# A nanobody against a charged helical face of FadA

The site on the adhesion protein FadA posed a problem of mixed chemistry: its helical surface set glutamates beside arginine and lysine, with only a small hydrophobic patch among them. A nanobody was varied against it in steps, each compared with the best design so far, called the template. All structures and binding outcomes were predicted by computation, and none was measured.

Target sequence: MKKVLVVLFATLLVSQVYASQDITAEFQDLDAQYQQLVNEENARFEEEKVNCQLAEQKIVQLNEAIATVKEKIANASIERENRYFKDDFDALTKKYKEYLGKLEQSLAVNEGIVSDFQKISAVRGNQN

Starting nanobody: QVQLQESGGGLVQAGGSLRLSCKASGITLSKYKTTWYRQAPGKERELVALIQPDGSAYTVDSVKGRFTISRDNVQNTVYLEMNNLKPEDTAVYYCNARPLGKRDDYWGQGTQVTVSS

In silico complex, binder last:
Amino acid sequence: MKKVLVVLFATLLVSQVYASQDITAEFQDLDAQYQQLVNEENARFEEEKVNCQLAEQKIVQLNEAIATVKEKIANASIERENRYFKDDFDALTKKYKEYLGKLEQSLAVNEGIVSDFQKISAVRGNQN
Amino acid sequence: QVQLQESGGGLVQAGGSLRLSCKASGITLSKYKTTWYRQAPGKERELVALIQPDGSAYTVDSVKGRFTISRDNVQNTVYLEMNNLKPEDTAVYYCNARPLGKRDDYWGQGTQVTVSS
Repeated sequence: MKKVLVVLFATLLVSQVYASQDITAEFQDLDAQYQQLVNEENARFEEEKVNCQLAEQKIVQLNEAIATVKEKIANASIERENRYFKDDFDALTKKYKEYLGKLEQSLAVNEGIVSDFQKISAVRGNQN
Repeated sequence: QVQLQESGGGLVQAGGSLRLSCKASGITLSKYKTTWYRQAPGKERELVALIQPDGSAYTVDSVKGRFTISRDNVQNTVYLEMNNLKPEDTAVYYCNARPLGKRDDYWGQGTQVTVSS
């Protein structure tokens, strides 16, 4: 009687330890996978944050350049009919307008980068 | 079909230099944002440097002045030039390429950089 009870108790104890080990090991593996995903997500967020900062700097520079080019075009138009070199000024104004189009296209791209990051930052639940 | 292959890692003494390469096939890197990350054992993966399609480059403050990112469009390769290396620069370095405004990206397998004191 005593030997049989001891063997049954030892068998139950080993089974309980084995099951506990398996569950614990599975949790530790899942937790490690979870932590790695969190790390990768944070690294990607920091990269997109840098991209947004660069785009904001470019937007400032582009807005300054656009304002300057628009002023040049406006000044060329004001005295157009009173110029000796009207045709040359008209040709230069056409080149300024083409350049302005390139600046505005670049501005739109960078504004899109900022807008996209603001959406991601809002969804992430900004904790800063 | 798309492959990024890092090379140029190795063992170097502190104060030394290495140049890492990320050569691409199946994509044109001048249309992608290319990013160098690094990860030391037991630490989080961290941004090191990036170069945008237009050639705009950024390096993090901890390596600013020591590391330079550049791109060769003829060779379809992005470089990370690392100077004045320190033991804390020891990590696996990864190359990533991502189209602007897209989720899909490509990763290299990494190259080990080990800096001995």

Numbering runs sequentially along each chain and follows no antibody scheme. Mutated residues always belong to the nanobody.

## CDR1 and CDR3 at the charged cluster

Step 1 put histidine in place of Lys33 in CDR1, which had packed against FadA Glu47 and Asn51 and formed salt bridges with Glu47 and Glu48. The mutation strengthened the predicted association and entered the template. His33 only grazed Glu47 and Asn51, so the contacts did not explain the gain.

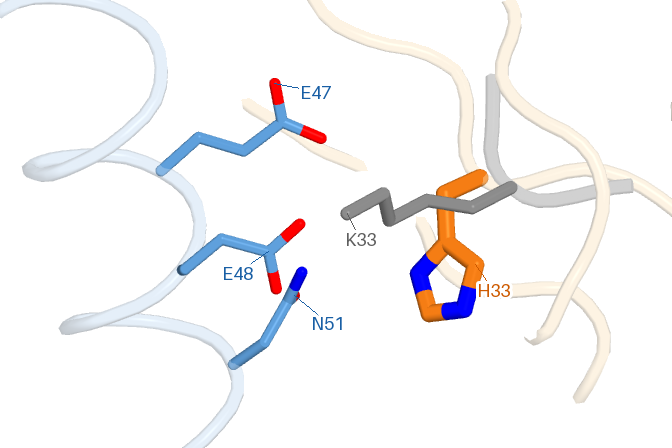
Histidine in place of Lys33 near FadA Glu47, Glu48 and Asn51, with the old side chain gray, the new one orange and target residues blue. In every panel, a dashed line is a polar contact in that particular model; the text counts only contacts that most of the models share.

Step 2 tried aspartate in place of Arg98 in CDR3, which lay against the like-charged FadA Arg44 but paired with Glu47 and Glu48. The computed verdict was strongly detrimental. No reliable pose emerged, probably because a carboxylate now faced two glutamates.

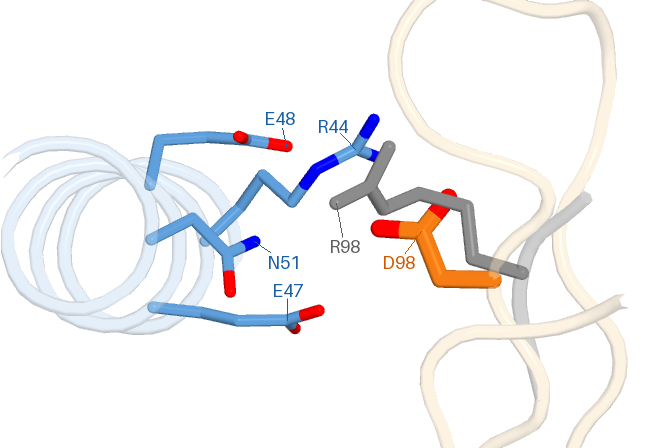
Aspartate in place of Arg98, overlaid on the earlier pose near FadA Arg44, Glu47 and Glu48.

In step 3, histidine stood in place of Arg103, which had a backbone hydrogen bond to FadA Arg44. This left predicted binding about where it was, and the template stayed. His103 hardly reached Arg44.

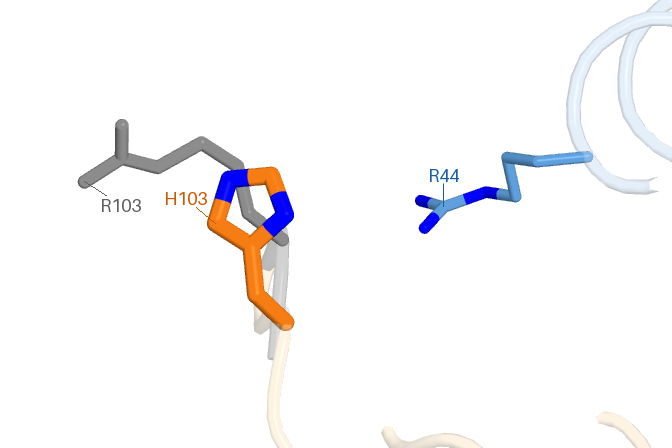
Histidine in place of Arg103 beside FadA Arg44.

Step 4 tested tyrosine in place of the same Arg103. The variant was expected to bind about as well as the template and was not kept. Tyr103 also only brushed Arg44, suggesting that this position contributed little.

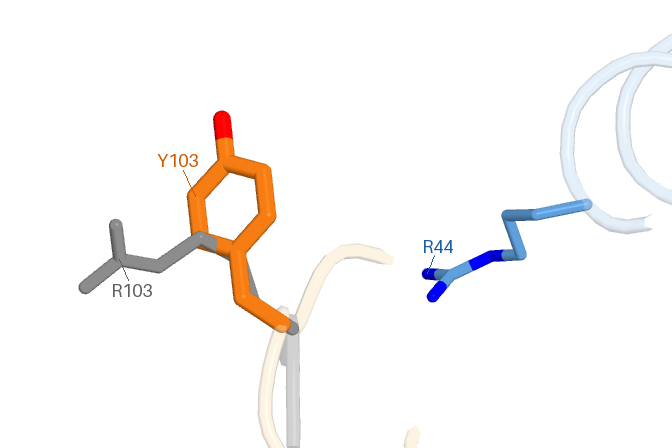
Tyrosine in place of Arg103 beside FadA Arg44.

## CDR2 at the hydrophobic patch

Step 5 combined valine in place of Leu50 with asparagine in place of Tyr58; both original residues had rested on FadA Val50. The pair greatly weakened the predicted association. No dependable pose was found, perhaps because two smaller side chains left the patch poorly covered.

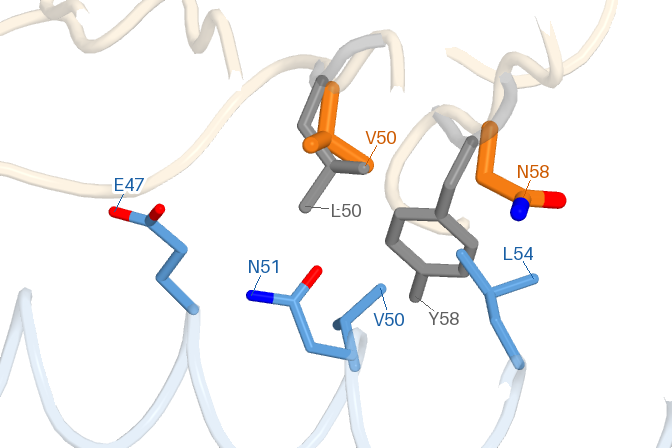
Valine in place of Leu50 and asparagine in place of Tyr58, overlaid on the earlier pose near FadA Val50 and Leu54.

Step 6 changed only the latter contact with Val50, putting leucine in place of Tyr58. The modelled effect was detrimental. Leu58 packed against FadA Val50 and Leu54, and the nanobody's Leu47 and Leu50 gained contacts, but its Thr35 and Glu44 lost packing. The binder may have settled differently around the patch.

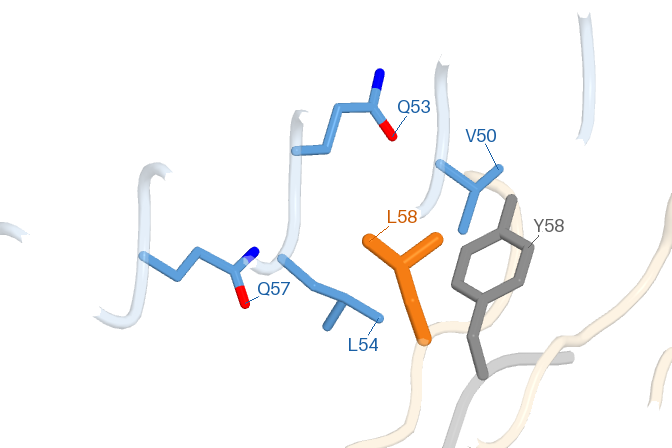
Leucine in place of Tyr58 near FadA Val50, Gln53, Leu54 and Gln57.

## The loops around Glu47 and Arg44

Step 7 introduced glutamine in place of His33, which had skimmed FadA Glu47 and Asn51, and tyrosine in place of Asp105 in CDR3, a salt-bridge partner of Arg44. Together they shifted predicted binding favorably, and both joined the template. Gln33 hydrogen-bonded to Glu47 and Asn51, as suits an amide that can both donate and accept, while Tyr105 bonded to FadA Glu40. Neither could be credited alone.

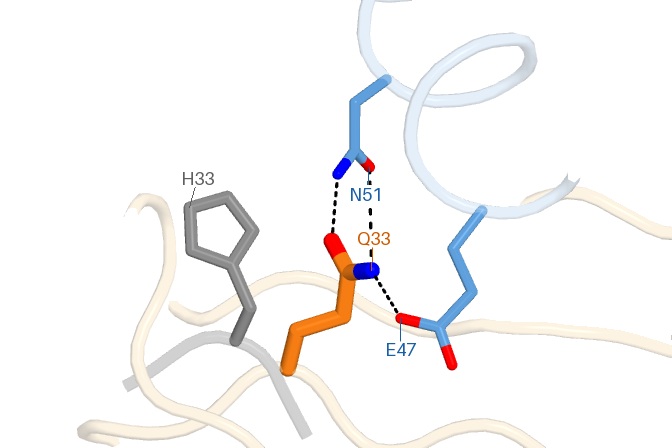
Glutamine in place of His33 beside FadA Glu47 and Asn51.

Step 8 again put leucine in place of Tyr58, over FadA Val50, now with glycine in place of Lys102, which had a backbone hydrogen bond to Arg44. The variant was predicted to match the template roughly and was set aside. Leu58 again covered Val50 and Leu54, while Gly102 scarcely met Arg44. Either the glycine or the newer template might have offset the leucine's earlier cost.

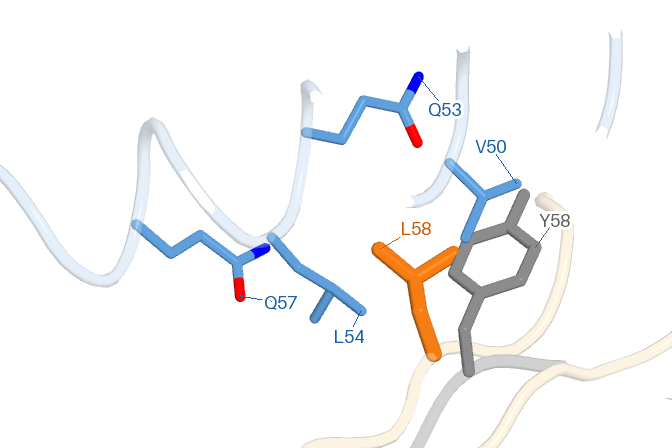
Leucine in place of Tyr58 near FadA Val50 and Leu54.

Step 9 put leucine in place of Pro99, a CDR3 residue without stable target contact. This strengthened the predicted association and was carried forward. Leu99 made no stable contact either, but Leu47, Arg98 and Tyr105 gained packing on FadA Val50, Glu47 and Glu40, respectively, while Thr35 lost a hydrogen bond. Releasing proline's backbone constraint may have let the loop fit better.

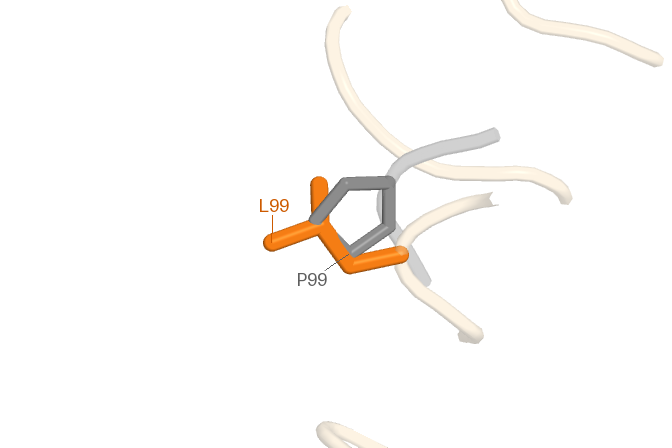
Leucine in place of Pro99, with no target residue close enough to be drawn.

## The center and edges of the footprint

Step 10 paired tyrosine in place of Leu50, which lay on FadA Glu47 and Val50, with leucine in place of Tyr105, which lay on Glu40. The computed result was severely detrimental. No credible pose remained; a ring at position 50 may have crowded the interface, though the two effects were not separated.

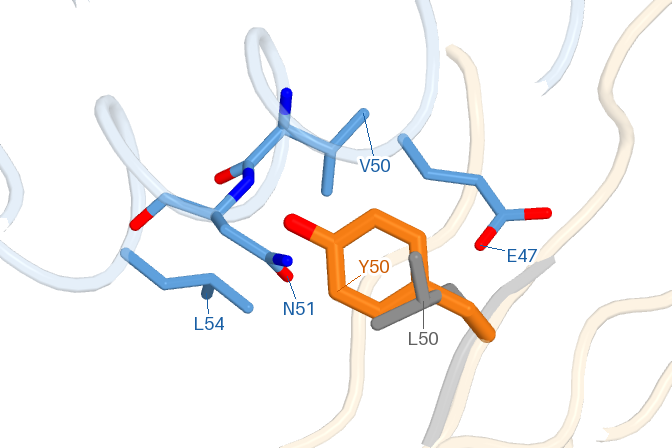
Tyrosine in place of Leu50, overlaid on the earlier pose near FadA Glu47, Val50, Asn51 and Leu54.

Step 11 set tryptophan in place of Asp54, the CDR2 salt-bridge partner of FadA Lys58. Predicted binding shifted sharply for the worse. Trp54 reached FadA Ile113, but the salt bridge vanished along with the bond from the nanobody's Gln52 to Lys58. Hydrophobic contact apparently could not replace that polar network.

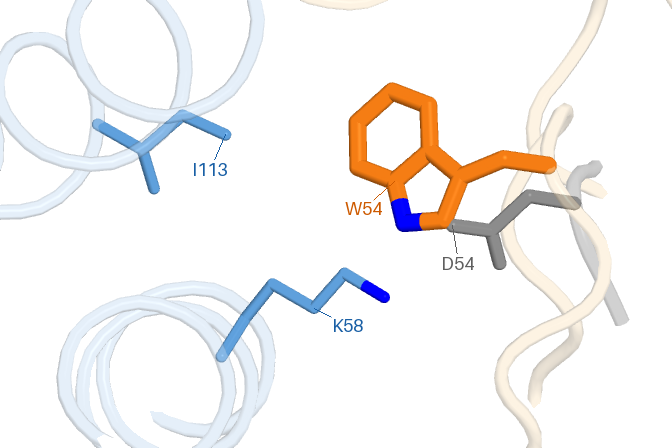
Tryptophan in place of Asp54 near FadA Lys58 and Ile113.

Step 12 used leucine in place of Gln33, which bonded to FadA Glu47 and Asn51, and aspartate in place of Tyr105, which packed on Glu40. The variant was expected to bind less tightly than the template. Leu33 lay against Glu47 without hydrogen bonding, and Asp105 found no lasting partner; either loss could have mattered.

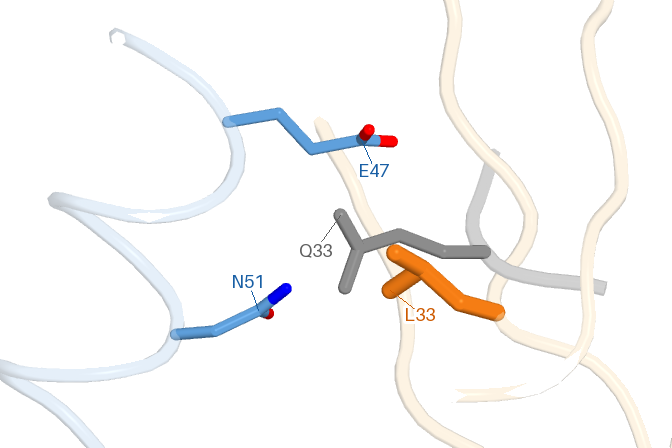
Leucine in place of Gln33 beside FadA Glu47 and Asn51.

Step 13 tested glutamate alone in place of Tyr105, the ring against FadA Glu40. It weakened the predicted association. Glu105 formed a salt bridge with Arg44, but the Glu40 packing was gone and the nanobody's Tyr37, Leu47 and Ser56 each lost a contact. The ion pair seemed worth less than the fit that tyrosine supported.

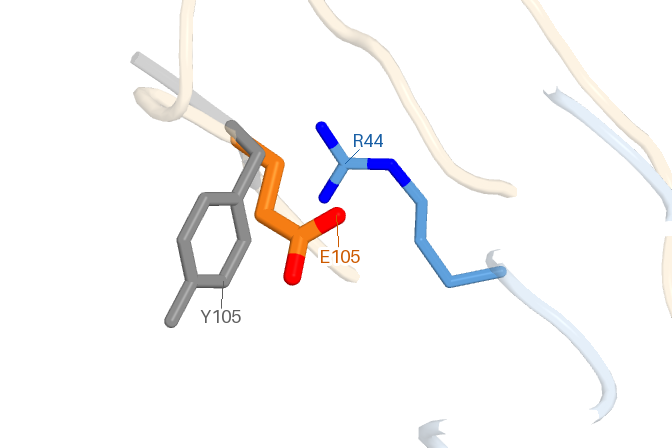
Glutamate in place of Tyr105 beside FadA Arg44, with the old binder overlaid on the new pose.

Step 14 put lysine in place of Thr35, a CDR1 residue packed against FadA Glu47. The modelled verdict was heavily detrimental. No pose could be assigned with confidence, suggesting too little room for a long side chain, despite its complementary charge.

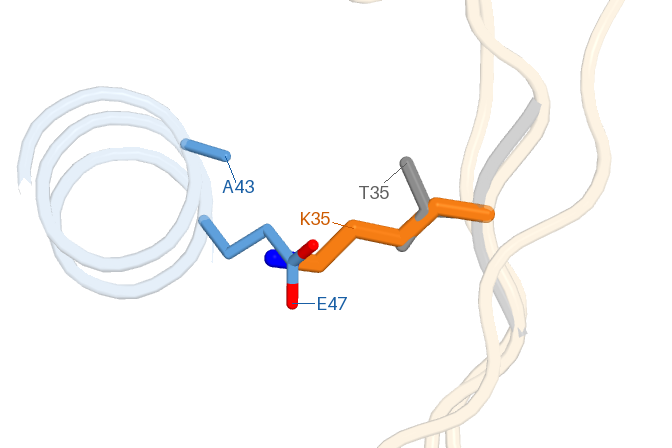
Lysine in place of Thr35, overlaid on the earlier pose near FadA Ala43 and Glu47.

Step 15 combined leucine in place of Asp54, the partner of FadA Lys58, with aspartate in place of Asn96 in CDR3, which grazed Glu47. The pair caused a large unfavorable shift in predicted binding. The new leucine had no steady contact, and Asp96 put negative charge near Glu47. Both lost attraction and added repulsion were plausible causes.

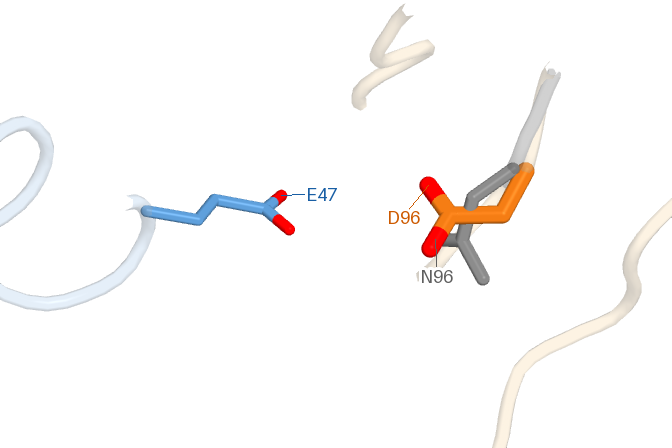
Aspartate in place of Asn96 beside FadA Glu47, with the old binder overlaid on the new pose.

Step 16 introduced leucine in place of Asn96, at the fringe of FadA Glu47, and tryptophan in place of Tyr105, on Glu40. The variant was predicted to bind less tightly than the template. Leu96 remained marginal, while Trp105 packed against Arg44 instead of Glu40, an exchange that may have contributed.

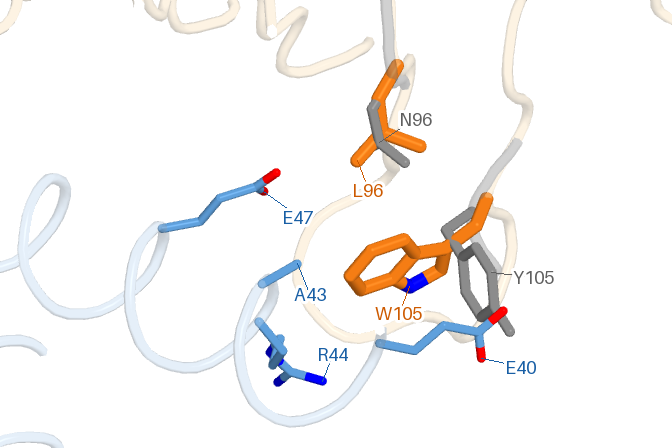
Tryptophan in place of Tyr105 and leucine in place of Asn96 near FadA Glu40, Ala43, Arg44 and Glu47.

Step 17 put histidine in place of Tyr58, then covering FadA Val50 and Leu54, and glutamate in place of Lys102, with its backbone bond to Arg44. The pair weakened the predicted association. Both positions kept their contacts, which therefore explained little, although Thr35 and Arg98 lost packing on FadA Glu47 and Ser56 lost its bond to Lys58.

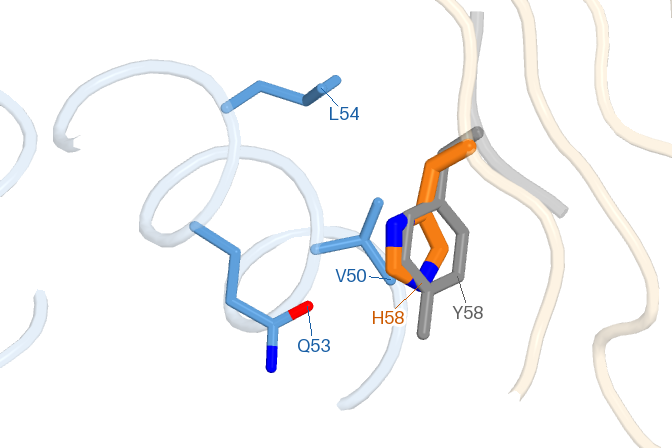
Histidine in place of Tyr58 near FadA Val50, Gln53 and Leu54.

Step 18 placed glutamine in place of Asp54 and glutamate in place of Arg98, residues that had formed salt bridges with FadA Lys58 and Glu47, respectively. The computed effect was strongly detrimental. No reliable pose emerged, consistent with the earlier variants at both positions.

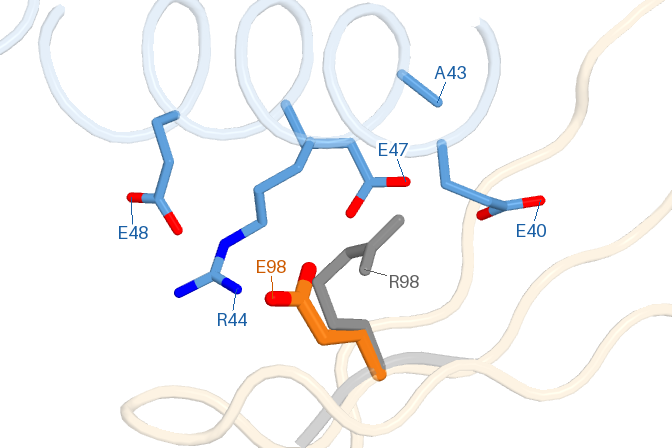
Glutamate in place of Arg98, overlaid on the earlier pose near FadA Arg44, Glu47 and Glu48.

## The whole interface

The best design was the template from step 9, carrying Gln33, Leu99 and Tyr105. Its predicted binding was far better than that of the starting nanobody, and its interface was modelled with moderate confidence.

Final nanobody: QVQLQESGGGLVQAGGSLRLSCKASGITLSKYQTTWYRQAPGKERELVALIQPDGSAYTVDSVKGRFTISRDNVQNTVYLEMNNLKPEDTAVYYCNARLLGKRDYYWGQGTQVTVSS

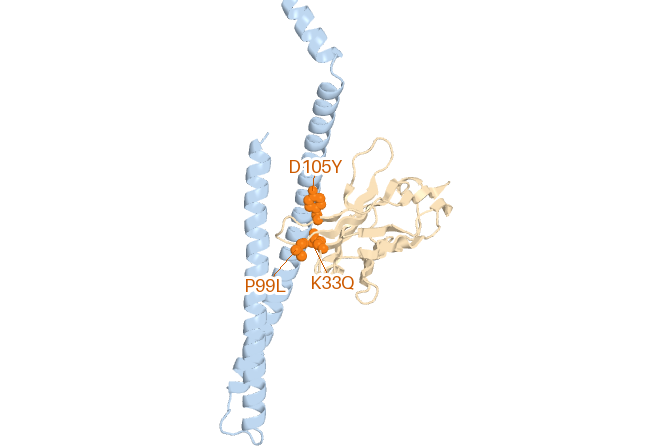
The final complex, with FadA pale blue, the nanobody pale orange and side chains that differ from the start as orange spheres.

The predictions favored surrounding FadA Glu47 with a neutral hydrogen-bonding residue at nanobody position 33, a compact Thr35, the framework Tyr37 and a positive Arg98. FadA Lys58 was best met by Asp54, supported by Gln52 and Ser56. The patch at FadA Val50 and Leu54 suited the nanobody's Leu47, Leu50 and Tyr58, while FadA Glu40 was covered by Tyr105 and Trp107. Leucine was preferred to proline at position 99, and position 103 tolerated both substitutions tried.

The predictions argued against acidic residues at position 98, lysine at 35 and loss of the carboxylate at 54. More tentatively, since these came from paired mutations, they disfavored resizing Leu50 or adding an acid at 96. An extra salt bridge to FadA Arg44 was no substitute for tyrosine at 105.